Mutational analysis of an antibody Fv designed against a Nonlabens spongiae TonB-dependent receptor

Target, possibly a single domain of the receptor: MVFVSLKPLHAQKLDNNIGIKHVQGVVIDSDGEPVLGQTVRISGTERYSISDFDGKFCISVPKGFDIYLSVPCCYNPMILKLDSEDNEIKVDLGSKKLWRKSKRYSRIYRKRISSQEEIFTRFYKTSLGIPEQMTCETSR

Starting Fv: VH: EVKLEESGGGLVQPGGSMKLSCVASGFNFDKLRMNWVRQSPEKGLEWVAEIVIRKSKLVTYYAESVKGRFTISSDKSKRSVYLQMNNLRAEDTGIYFCSLHQSYYSYWGQGTLVTVSS VL: QAVVTQESALTTSPGETVTLTCRSSTGAVANNNYANWVQEKPDHLFTGLIGGISNRMPGVPARFSGSLIGDKAALTITGAQTDDEAIYFCALYIGKRWVFGGGTKLTVL

Modelled complex:
């Protein structure tokens, strides 16, 4: 049976009043050293940010959504959940706790990949234009 | 704003020594990432050395062409980065720039000319 | 012994779009090579333009953009102006060392 491409109900209700938030983050390795040039991607999209010379990054996302991020740093990417109320995130590539959560988040994201990709692609086209790199200014 | 000023260049004979200075302001010196880069007609732009503050210590890196002869250092109280150049050779001739990396950006000084000639 | 290669010279006209490229001998240019673009004007006046592939420095005109295209880093000038005539260098972070390209001399008209 061929699955007809159904659009998620969430995508059909996009609100032009949805604001943008700028999320500040930092990437550190297992030695606690900042990691420069690390891609941090909104899972399932072409949209990403890159860490700077201090390991810091800023990524612009729609307000009010839980967002899954992918950090393709290693043999397996680290998957992180950015809660809707969070404006900061620490990507600690040496954290066993974060790697355990990453396995759980990877399973959840896999179940939602097609709908999340379409929602974010449509939202950004409608509200923000079509930037591939979602870098914003890091504070300081 | 970030301001960088190099000094200390001049004429020196092969085998001689020279110390370059880069006075730097407009940024947090505890998070220093500074480079020396030189320009010559023969080689264009060539990275020479980098000094980085990591946690509580300085880390230095050198190009192979200068390793063992050049030493990069800093003095926080004078907001300065130095390049001590020993056993100079003709191929070290060029305009030397300090370049600061901060956030995503690079900032450049105006350069100081070093001429190694008999 | 990494080598970074750029076009030696490019010619364009005012209003045209031109793309300069930056290639690494070690493989495809990736985000962790942290491509930087620097403009040189007479007399040895260096100004940073783009860092970390695509991040434009404050004050750099919006017509300058950076990206990865295929295996290369790229600097695109959309709507070139006569005062964009300069030498453009890329630098890549390879093996914890910066490697500069030979520079591209851009001539406008």
């Amino acid at each position: 049976m061929v699955f007809v491409s159904l659009k998620p109900l969430h995508a059909q209700k996009l609100d032009n009043n949805i604001g943008i938030k700028h999320v500040q983050g930092v990437v550190i390795d297992s030695d606690g050293e900042p990691v420069l040039g690390q891609t941090v991607r909104i899972s399932g999209t072409e949209r990403y940010s890159i860490s700077d010379f201090d390991g810091k990054f800023c990524i612009s996302v729609p307000k009010g959504f839980d967002i899954y991020l992918s950090v393709p740093c290693c043999y397996n990417p680290m998957i992180l959940k950015l809660d809707s109320e969070d404006n900061e995130i620490k990507v600690d590539l040496g954290s066993k706790k974060l790697w355990r959560k990453s396995k759980r988040y990877s399973r959840i994201y896999r179940k939602r990949i097609s709908s999340q990709e379409e929602i974010f692609t449509r939202f950004y086209k409608t509200s923000l234009g079509i930037p591939e790199q979602m870098t914003c200014e890091t504070s300081r | 704003e970030v301001k960088l000023e190099e000094s200390g260049g001049g004429l020196v004979q092969p085998g001689g020594s020279m110390k370059l200075s880069c006075v730097a302001s407009g940024f947090n010196f505890d998070k220093l990432r500074m480079n020396w880069v030189r320009q010559s007609p023969e080689k264009g732009l060539e990275w020479v050395a980098e000094i980085v503050i990591r946690k509580s210590k300085l880390v230095t890196y050198y190009a192979e062409s200068v390793k063992g002869r050049f030493t990069i250092s800093s003095d926080k109280s004078k907001r300065s980065v130095y390049l001590q150049m020993n056993n100079l050779r003709a191929e070290d001739t060029g305009i030397y720039f300090c370049s600061l990396h901060q956030s995503y950006y690079s900032y450049w000084g105006q350069g100081t000319l070093v001429t190694v000639s008999s | 012994q990494a080598v970074v290669t750029q076009e030696s010279a490019l010619t364009t006209s005012p209003g045209e779009t031109v793309t300069l490229t930056c290639r690494s001998s070690t493989g495809a240019v990736a985000n962790n090579n942290y491509a930087n673009w620097v403009q040189e004007k007479p007399d040895h006046l260096f100004t940073g333009l783009i860092g970390g592939i695509s991040n434009r420095m404050p004050g750099v005109p919006a017509r300058f953009s950076g990206s990865l295209i295929g295996d290369k880093a790229a600097l695109t000038i959309t709507g070139a102006q006569t005062d964009d005539e300069a030498i453009y260098f890329c630098a890549l972070y390879i093996g914890k060392r910066w490697v500069f390209g030979g520079g591209t001399k851009l001539t406008v008209l």

The site combined target strands, including G37, T39 and Y48 to D52, with loop residues such as E33, L36, F53, Q133 and T135. Binder residues are prefixed H: (heavy) or L: (light) and numbered sequentially along each chain, and target residues have no prefix. All structures and binding outcomes were computed predictions, not experimental measurements.

In the starting model, F53 lay against H:R33, H:H101, L:Y34 and L:W98, and its backbone was hydrogen-bonded to H:R33, H:S103 and L:Y34. Nearby, H:Y104 rested on the strand carrying I50, and H:R54 formed a salt bridge with E33.

Trial 1 combined H:R33->D with L:Y93->H. The arginine had held F53, and the tyrosine had rested against L36. The modelled interface deteriorated relative to the start. No reliable pose emerged, so weaker coverage of these two hydrophobic residues remained only a possible explanation.

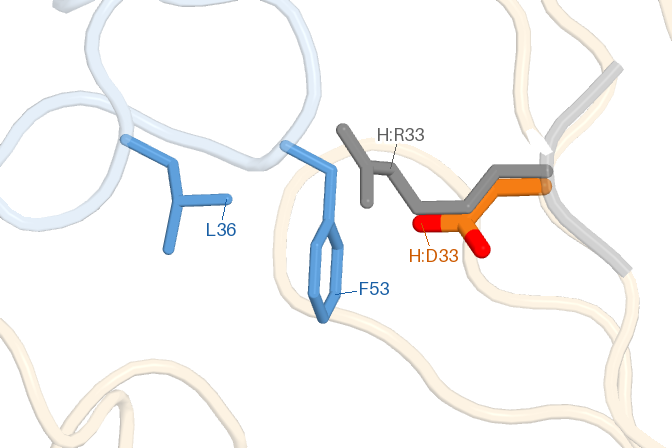
H:R33->D is overlaid on the earlier pose near L36 and F53, with the old side chain gray, the new one orange and target residues blue. Dashes in these pictures mark polar contacts in a single prediction; the text counts only contacts that most of the models share.

Trial 2 made H:R33->E alone, again replacing the arginine that touched F53 and bonded to its backbone. The predicted loss was large, and the Fv could not be placed with confidence. A carboxylate cannot donate a hydrogen bond to a backbone carbonyl and probably suited the neighbouring phenyl ring poorly.

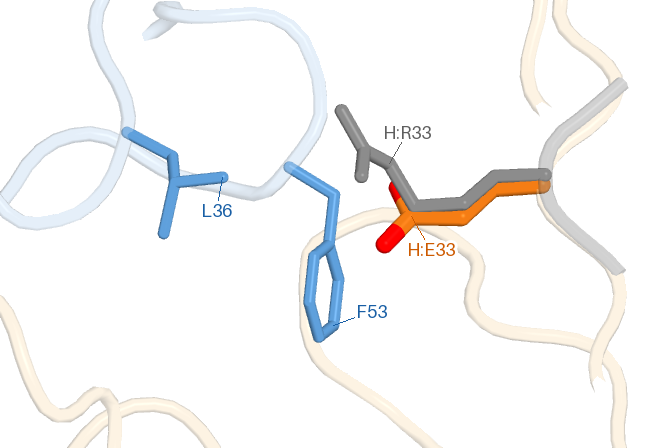
H:R33->E is superposed on the earlier pose beside L36 and F53.

In trial 3, H:Y104->D replaced a tyrosine that had bonded to the I50 backbone and lain against I50, D52 and T135. The mutation was predicted to diminish binding sharply. Its contacts were uncertain, but aspartate probably gave up a broad aromatic surface while bringing negative charge close to D52.

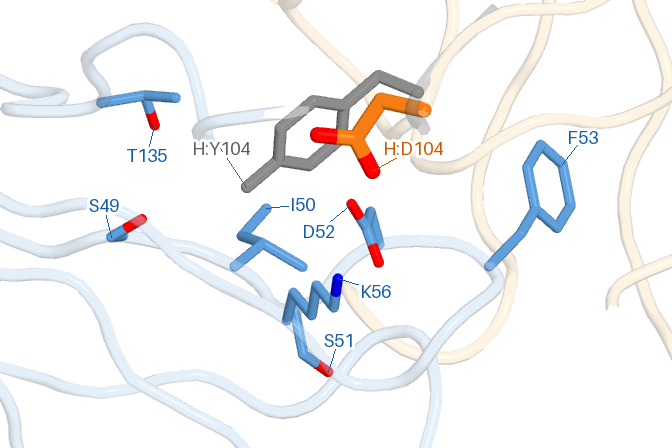
H:Y104->D is overlaid on the earlier pose near I50, D52 and T135.

Trial 4 tested H:R33->Y, exchanging the arginine at F53 for an aromatic residue. The modelled interface deteriorated markedly, leaving no dependable pose. Tyrosine can both cover a ring and donate a hydrogen bond, so chemistry alone did not explain the result.

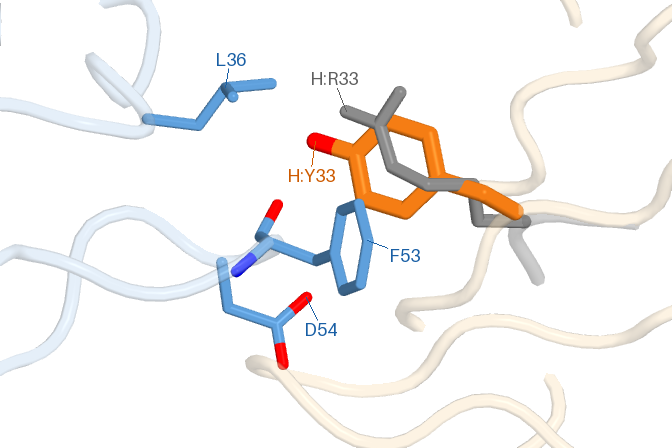
H:R33->Y is placed on the earlier pose with L36, F53 and D54.

Trial 5 paired H:Y105->S with L:N31->D. The tyrosine had only grazed F53, whereas the asparagine had bonded to T39 and touched I50. A large predicted loss followed, with the binding geometry unresolved. Either a charge beside hydrophobic I50 or reduced support for the third heavy-chain loop could have contributed.

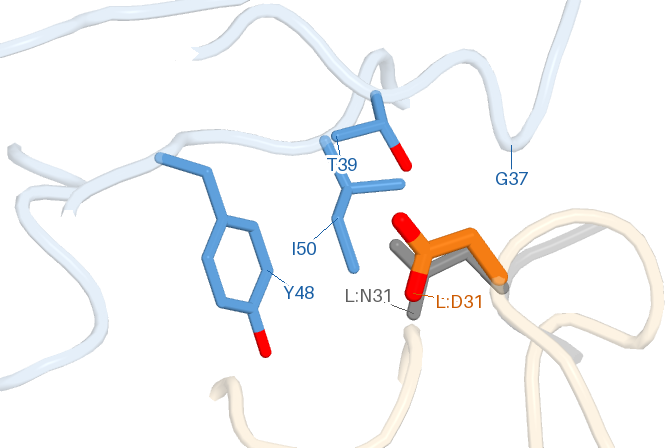
L:N31->D is superposed on the earlier pose among G37, T39, Y48 and I50.

Trial 6 introduced H:H101->T, H:Y104->F and L:Y93->L. The original residues had contacted F53, the I50 strand and L36, respectively. The set was predicted to be strongly deleterious and gave no trustworthy pose. Phenylalanine lacks the hydroxyl that had bonded to the I50 backbone, although that effect could not be separated from the others.

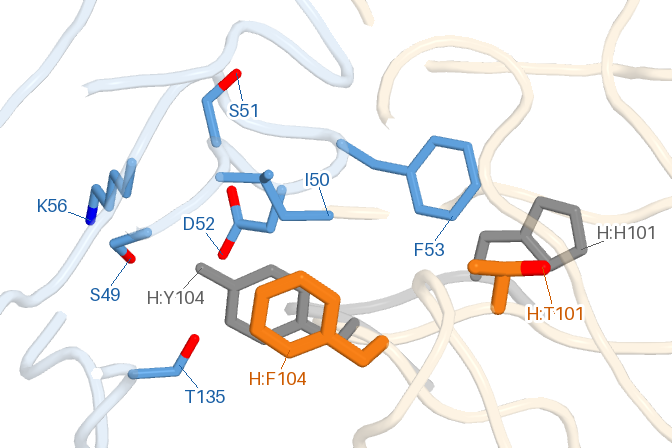
H:Y104->F and H:H101->T are shown with I50, D52, F53 and T135.

In trial 7, H:H101->Y and H:Y105->F altered a close and a marginal neighbour of F53, while L:Y93->Q replaced the ring on L36. Predicted binding diminished. Without a reliable pose, crowding of F53 by the larger residue at H:101 was only a conjecture.

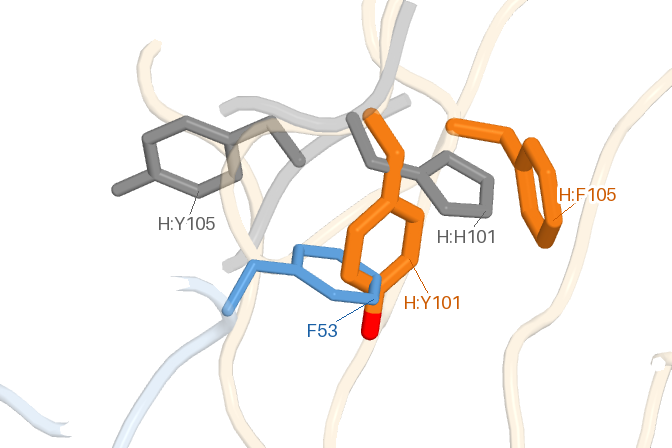
H:H101->Y and H:Y105->F are overlaid on the earlier pose beside F53.

Trial 8 combined H:R33->M with L:N31->V, replacing the hydrogen-bond partners of the F53 backbone and T39. The result was a predicted loss, and the new contacts could not be assigned. Neither nonpolar side chain could have reproduced the original bond, which may have mattered at either position.

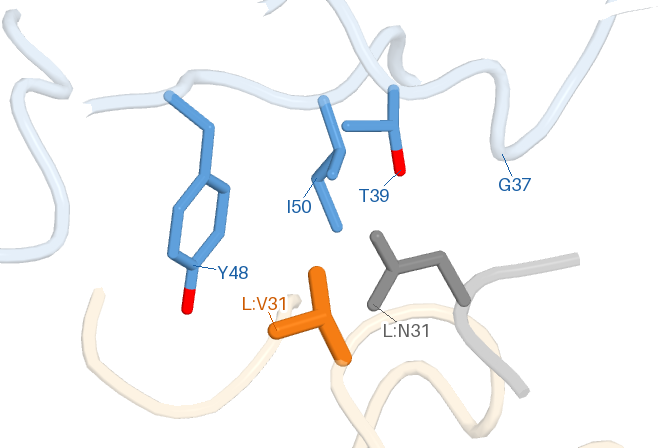
L:N31->V appears with G37, T39, Y48 and I50.

Trial 9 made H:Q102->E, at a residue that had brushed F53, together with H:Y104->F, at the tyrosine against I50, D52 and T135. The modelled interface deteriorated severely and the pose was uncertain. This second loss involving H:Y104->F suggested a role for the hydroxyl, but neither trial isolated it.

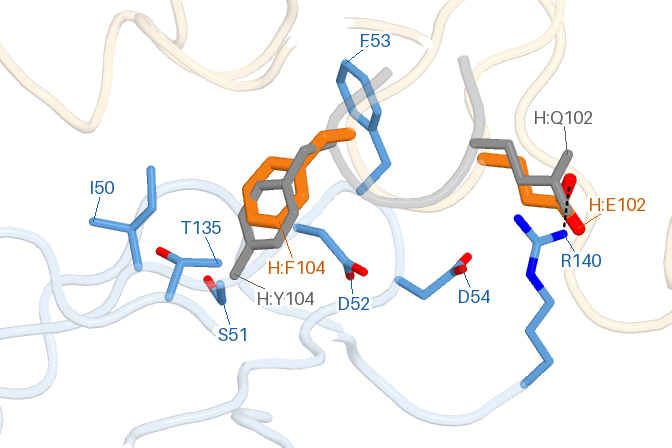
H:Y104->F and H:Q102->E are shown near I50, D52, F53 and R140.

Trial 10 joined H:K31->R to L:S54->E. The lysine had sat near the like charges of K56 and R140, and the serine had bonded to Q133. The pair was predicted to be neutral, so the starting design was kept. H:R31 made no stable contact, while L:E54 bonded to Y48, perhaps trading one polar contact for another of similar value.

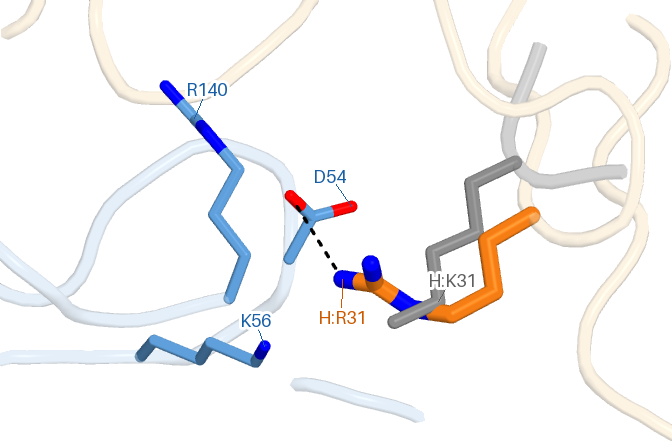
H:K31->R is shown with D54, K56 and R140.

Trial 11 comprised H:S103->D, L:N31->L and L:N36->D. The serine had shared a backbone hydrogen bond with F53, L:N31 had contacted T39 and I50, and L:N36 had scarcely reached F53. The mutations were predicted to diminish binding greatly. No credible pose was obtained, though two new carboxylates near F53 and acidic D52 were a plausible cause.

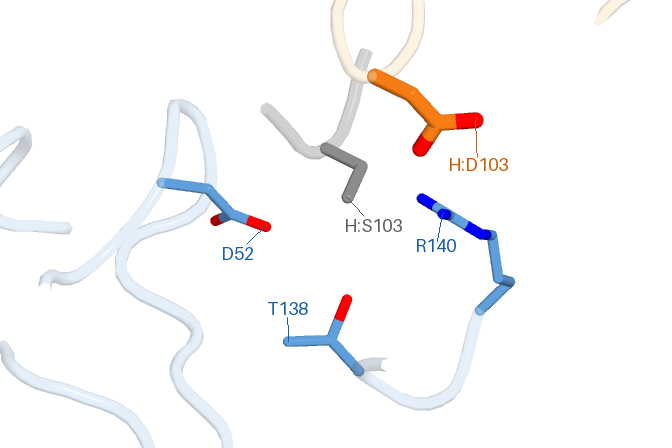
H:S103->D appears beside D52, T138 and R140.

Trial 12 brought together H:R33->Y, H:Q102->E and L:Y34->F. The arginine had held F53 and the glutamine had grazed it, while L:Y34 had covered L36, G37, D52 and F53 and bonded to the F53 backbone. A large predicted gain made this the best design so far, and all three mutations were carried forward. H:Y33 kept both kinds of contact with F53, and H:E102 formed a salt bridge with R140. L:F34 lost the hydrogen bond but extended its packing to I50. Charge pairing and a better nonpolar fit may both have helped. Because H:R33->Y alone had been strongly deleterious in the predictions, its effect apparently depended on the accompanying mutations.

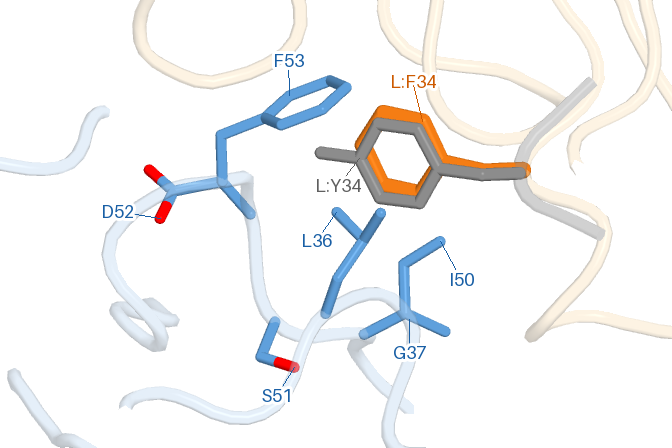
L:Y34->F is shown among L36, G37, I50, D52 and F53.

Trial 13 applied L:S54->T to this design, at the serine bonded to Q133. Predicted binding was essentially unchanged, and serine was retained. Threonine preserved the bond and added packing against Q133, which seemed to be worth little.

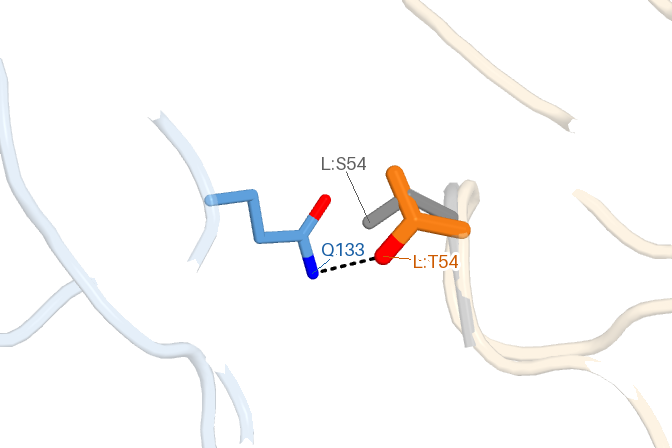
L:S54->T is shown next to Q133.

In trial 14, L:N31->G removed a side chain that had bonded to T39 and lain against Y48 and I50. The modelled interface improved, giving a new best design so far. Glycine itself only skimmed G37, T39 and I50, but L:N32 gained a backbone-to-backbone bond with G37, L:I53 reached I50 and H:Y104 reached S51. H:K31 also no longer sat close to K56. Removing the side chain probably let the surrounding loops settle closer to the target.

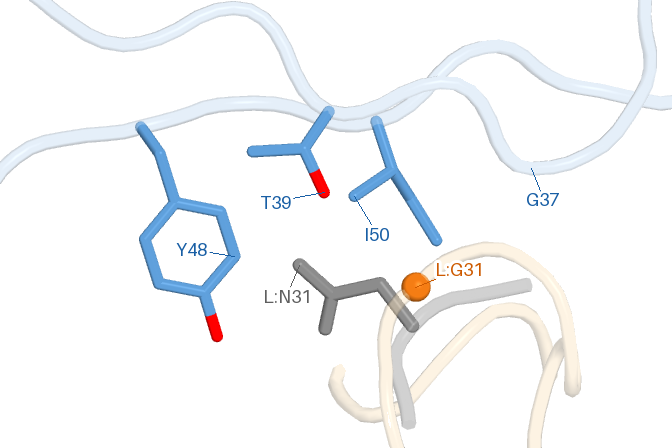
L:N31->G appears among G37, T39, Y48 and I50.

Trial 15 tested H:Y33->V at the tyrosine that had contacted F53 and bonded to its backbone. The mutation was predicted to be deleterious and was not kept. Valine still touched F53 but could not form the bond, and H:K31 returned to the vicinity of K56. H:R54 bonded to the F53 backbone instead, apparently without making up for the lost tyrosine.

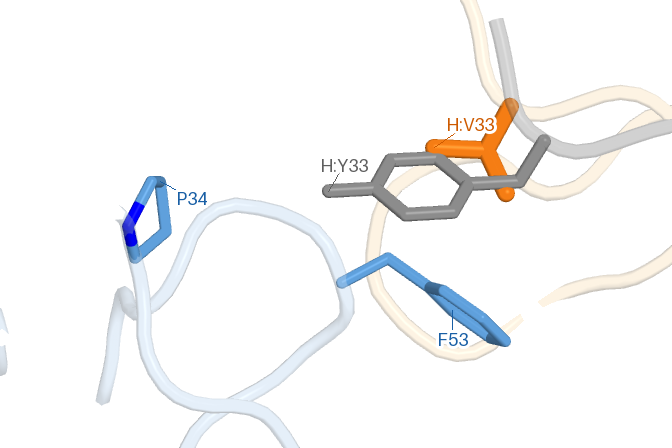
H:Y33->V is shown with P34 and F53.

Trial 16 paired L:N32->Q with L:Y93->N. The asparagine had bonded to G37 through its backbone, and the tyrosine had leaned on L36. The pair was predicted to boost binding over the best design so far, and both were adopted. L:Q32 kept the backbone bond and L:N93 had no persistent contact, while the backbones of L:G52 and L:S54 gained bonds to Q133. The benefit may therefore have come indirectly, through a shift of the light chain.

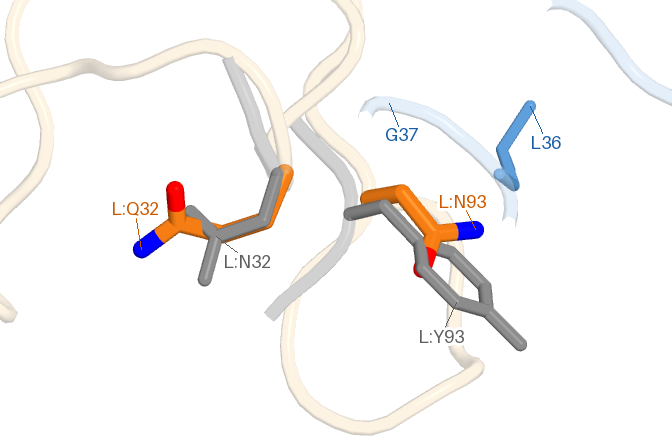
L:N32->Q and L:Y93->N are shown near L36 and G37.

Trial 17 introduced L:F34->H and L:N55->H. The phenylalanine had spanned L36, G37, I50, D52 and F53, and the asparagine had touched and bonded to T135. The predicted loss was large. L:H34 retained only L36, L:H55 made no lasting contact, and the bonds from L:G52 and L:S54 to Q133 disappeared. A smaller, polar ring probably fitted the largely hydrophobic patch poorly, although loss of the T135 contact may also have contributed.

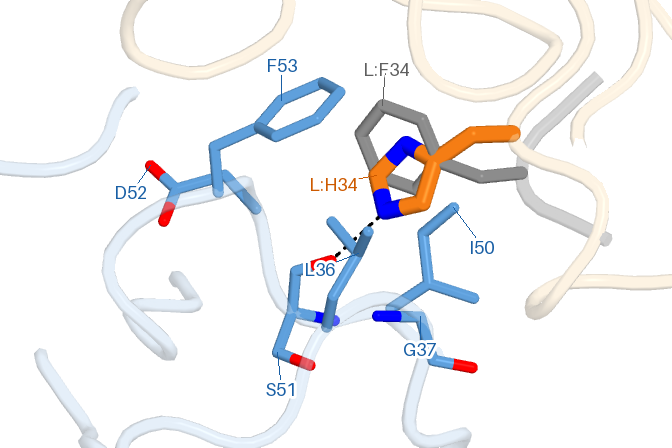
L:F34->H appears with L36, G37, I50, D52 and F53.

The best design overall came from trial 16 and showed a large predicted gain over the start, with a confidently modelled interface. It carried H:R33->Y, H:Q102->E, L:N31->G, L:N32->Q, L:Y34->F and L:Y93->N.

Final Fv: VH: EVKLEESGGGLVQPGGSMKLSCVASGFNFDKLYMNWVRQSPEKGLEWVAEIVIRKSKLVTYYAESVKGRFTISSDKSKRSVYLQMNNLRAEDTGIYFCSLHESYYSYWGQGTLVTVSS VL: QAVVTQESALTTSPGETVTLTCRSSTGAVAGQNFANWVQEKPDHLFTGLIGGISNRMPGVPARFSGSLIGDKAALTITGAQTDDEAIYFCALNIGKRWVFGGGTKLTVL

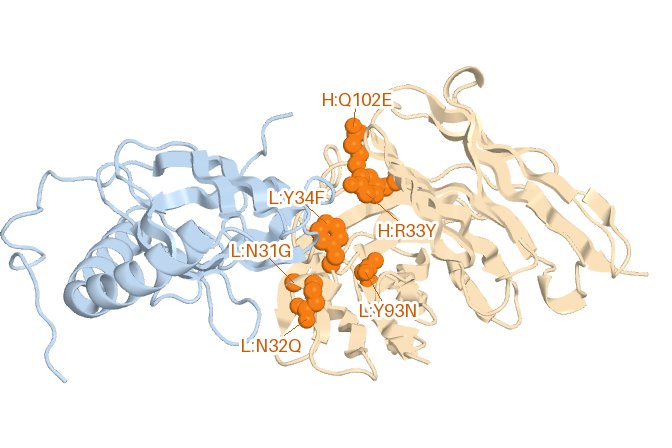
The final complex is shown with the target pale blue, the binder pale orange and side chains that differ from the start as orange spheres.

Overall, the predictions favored a binder that enclosed F53 with rings at H:33, H:101, L:34 and L:98 and bonded to its backbone through H:Y33 and H:S103. They favored tyrosine at H:104 along the I50 strand and glycine at L:31, where less bulk appeared to let the neighbouring backbone meet G37. Tyrosine at H:33, glutamate at H:102 and phenylalanine at L:34 were supported only as a set, as were glutamine at L:32 and asparagine at L:93. The H:E102 salt bridge seen in trial 12 was not among the final contacts. Around this core, the final model placed basic residues against acidic ones (H:R54 and H:K57 with E33, H:K31 with D54) and small polar residues at L:54 and L:55 against Q133 and T135.

The predictions disfavored glutamate or valine at H:33, tyrosine there without its accompanying mutations, and aspartate at H:104. On the weaker evidence of combined mutations, they also argued against removing the H:Y104 hydroxyl, adding acids at H:103, L:31 or L:36, and placing histidines at L:34 and L:55.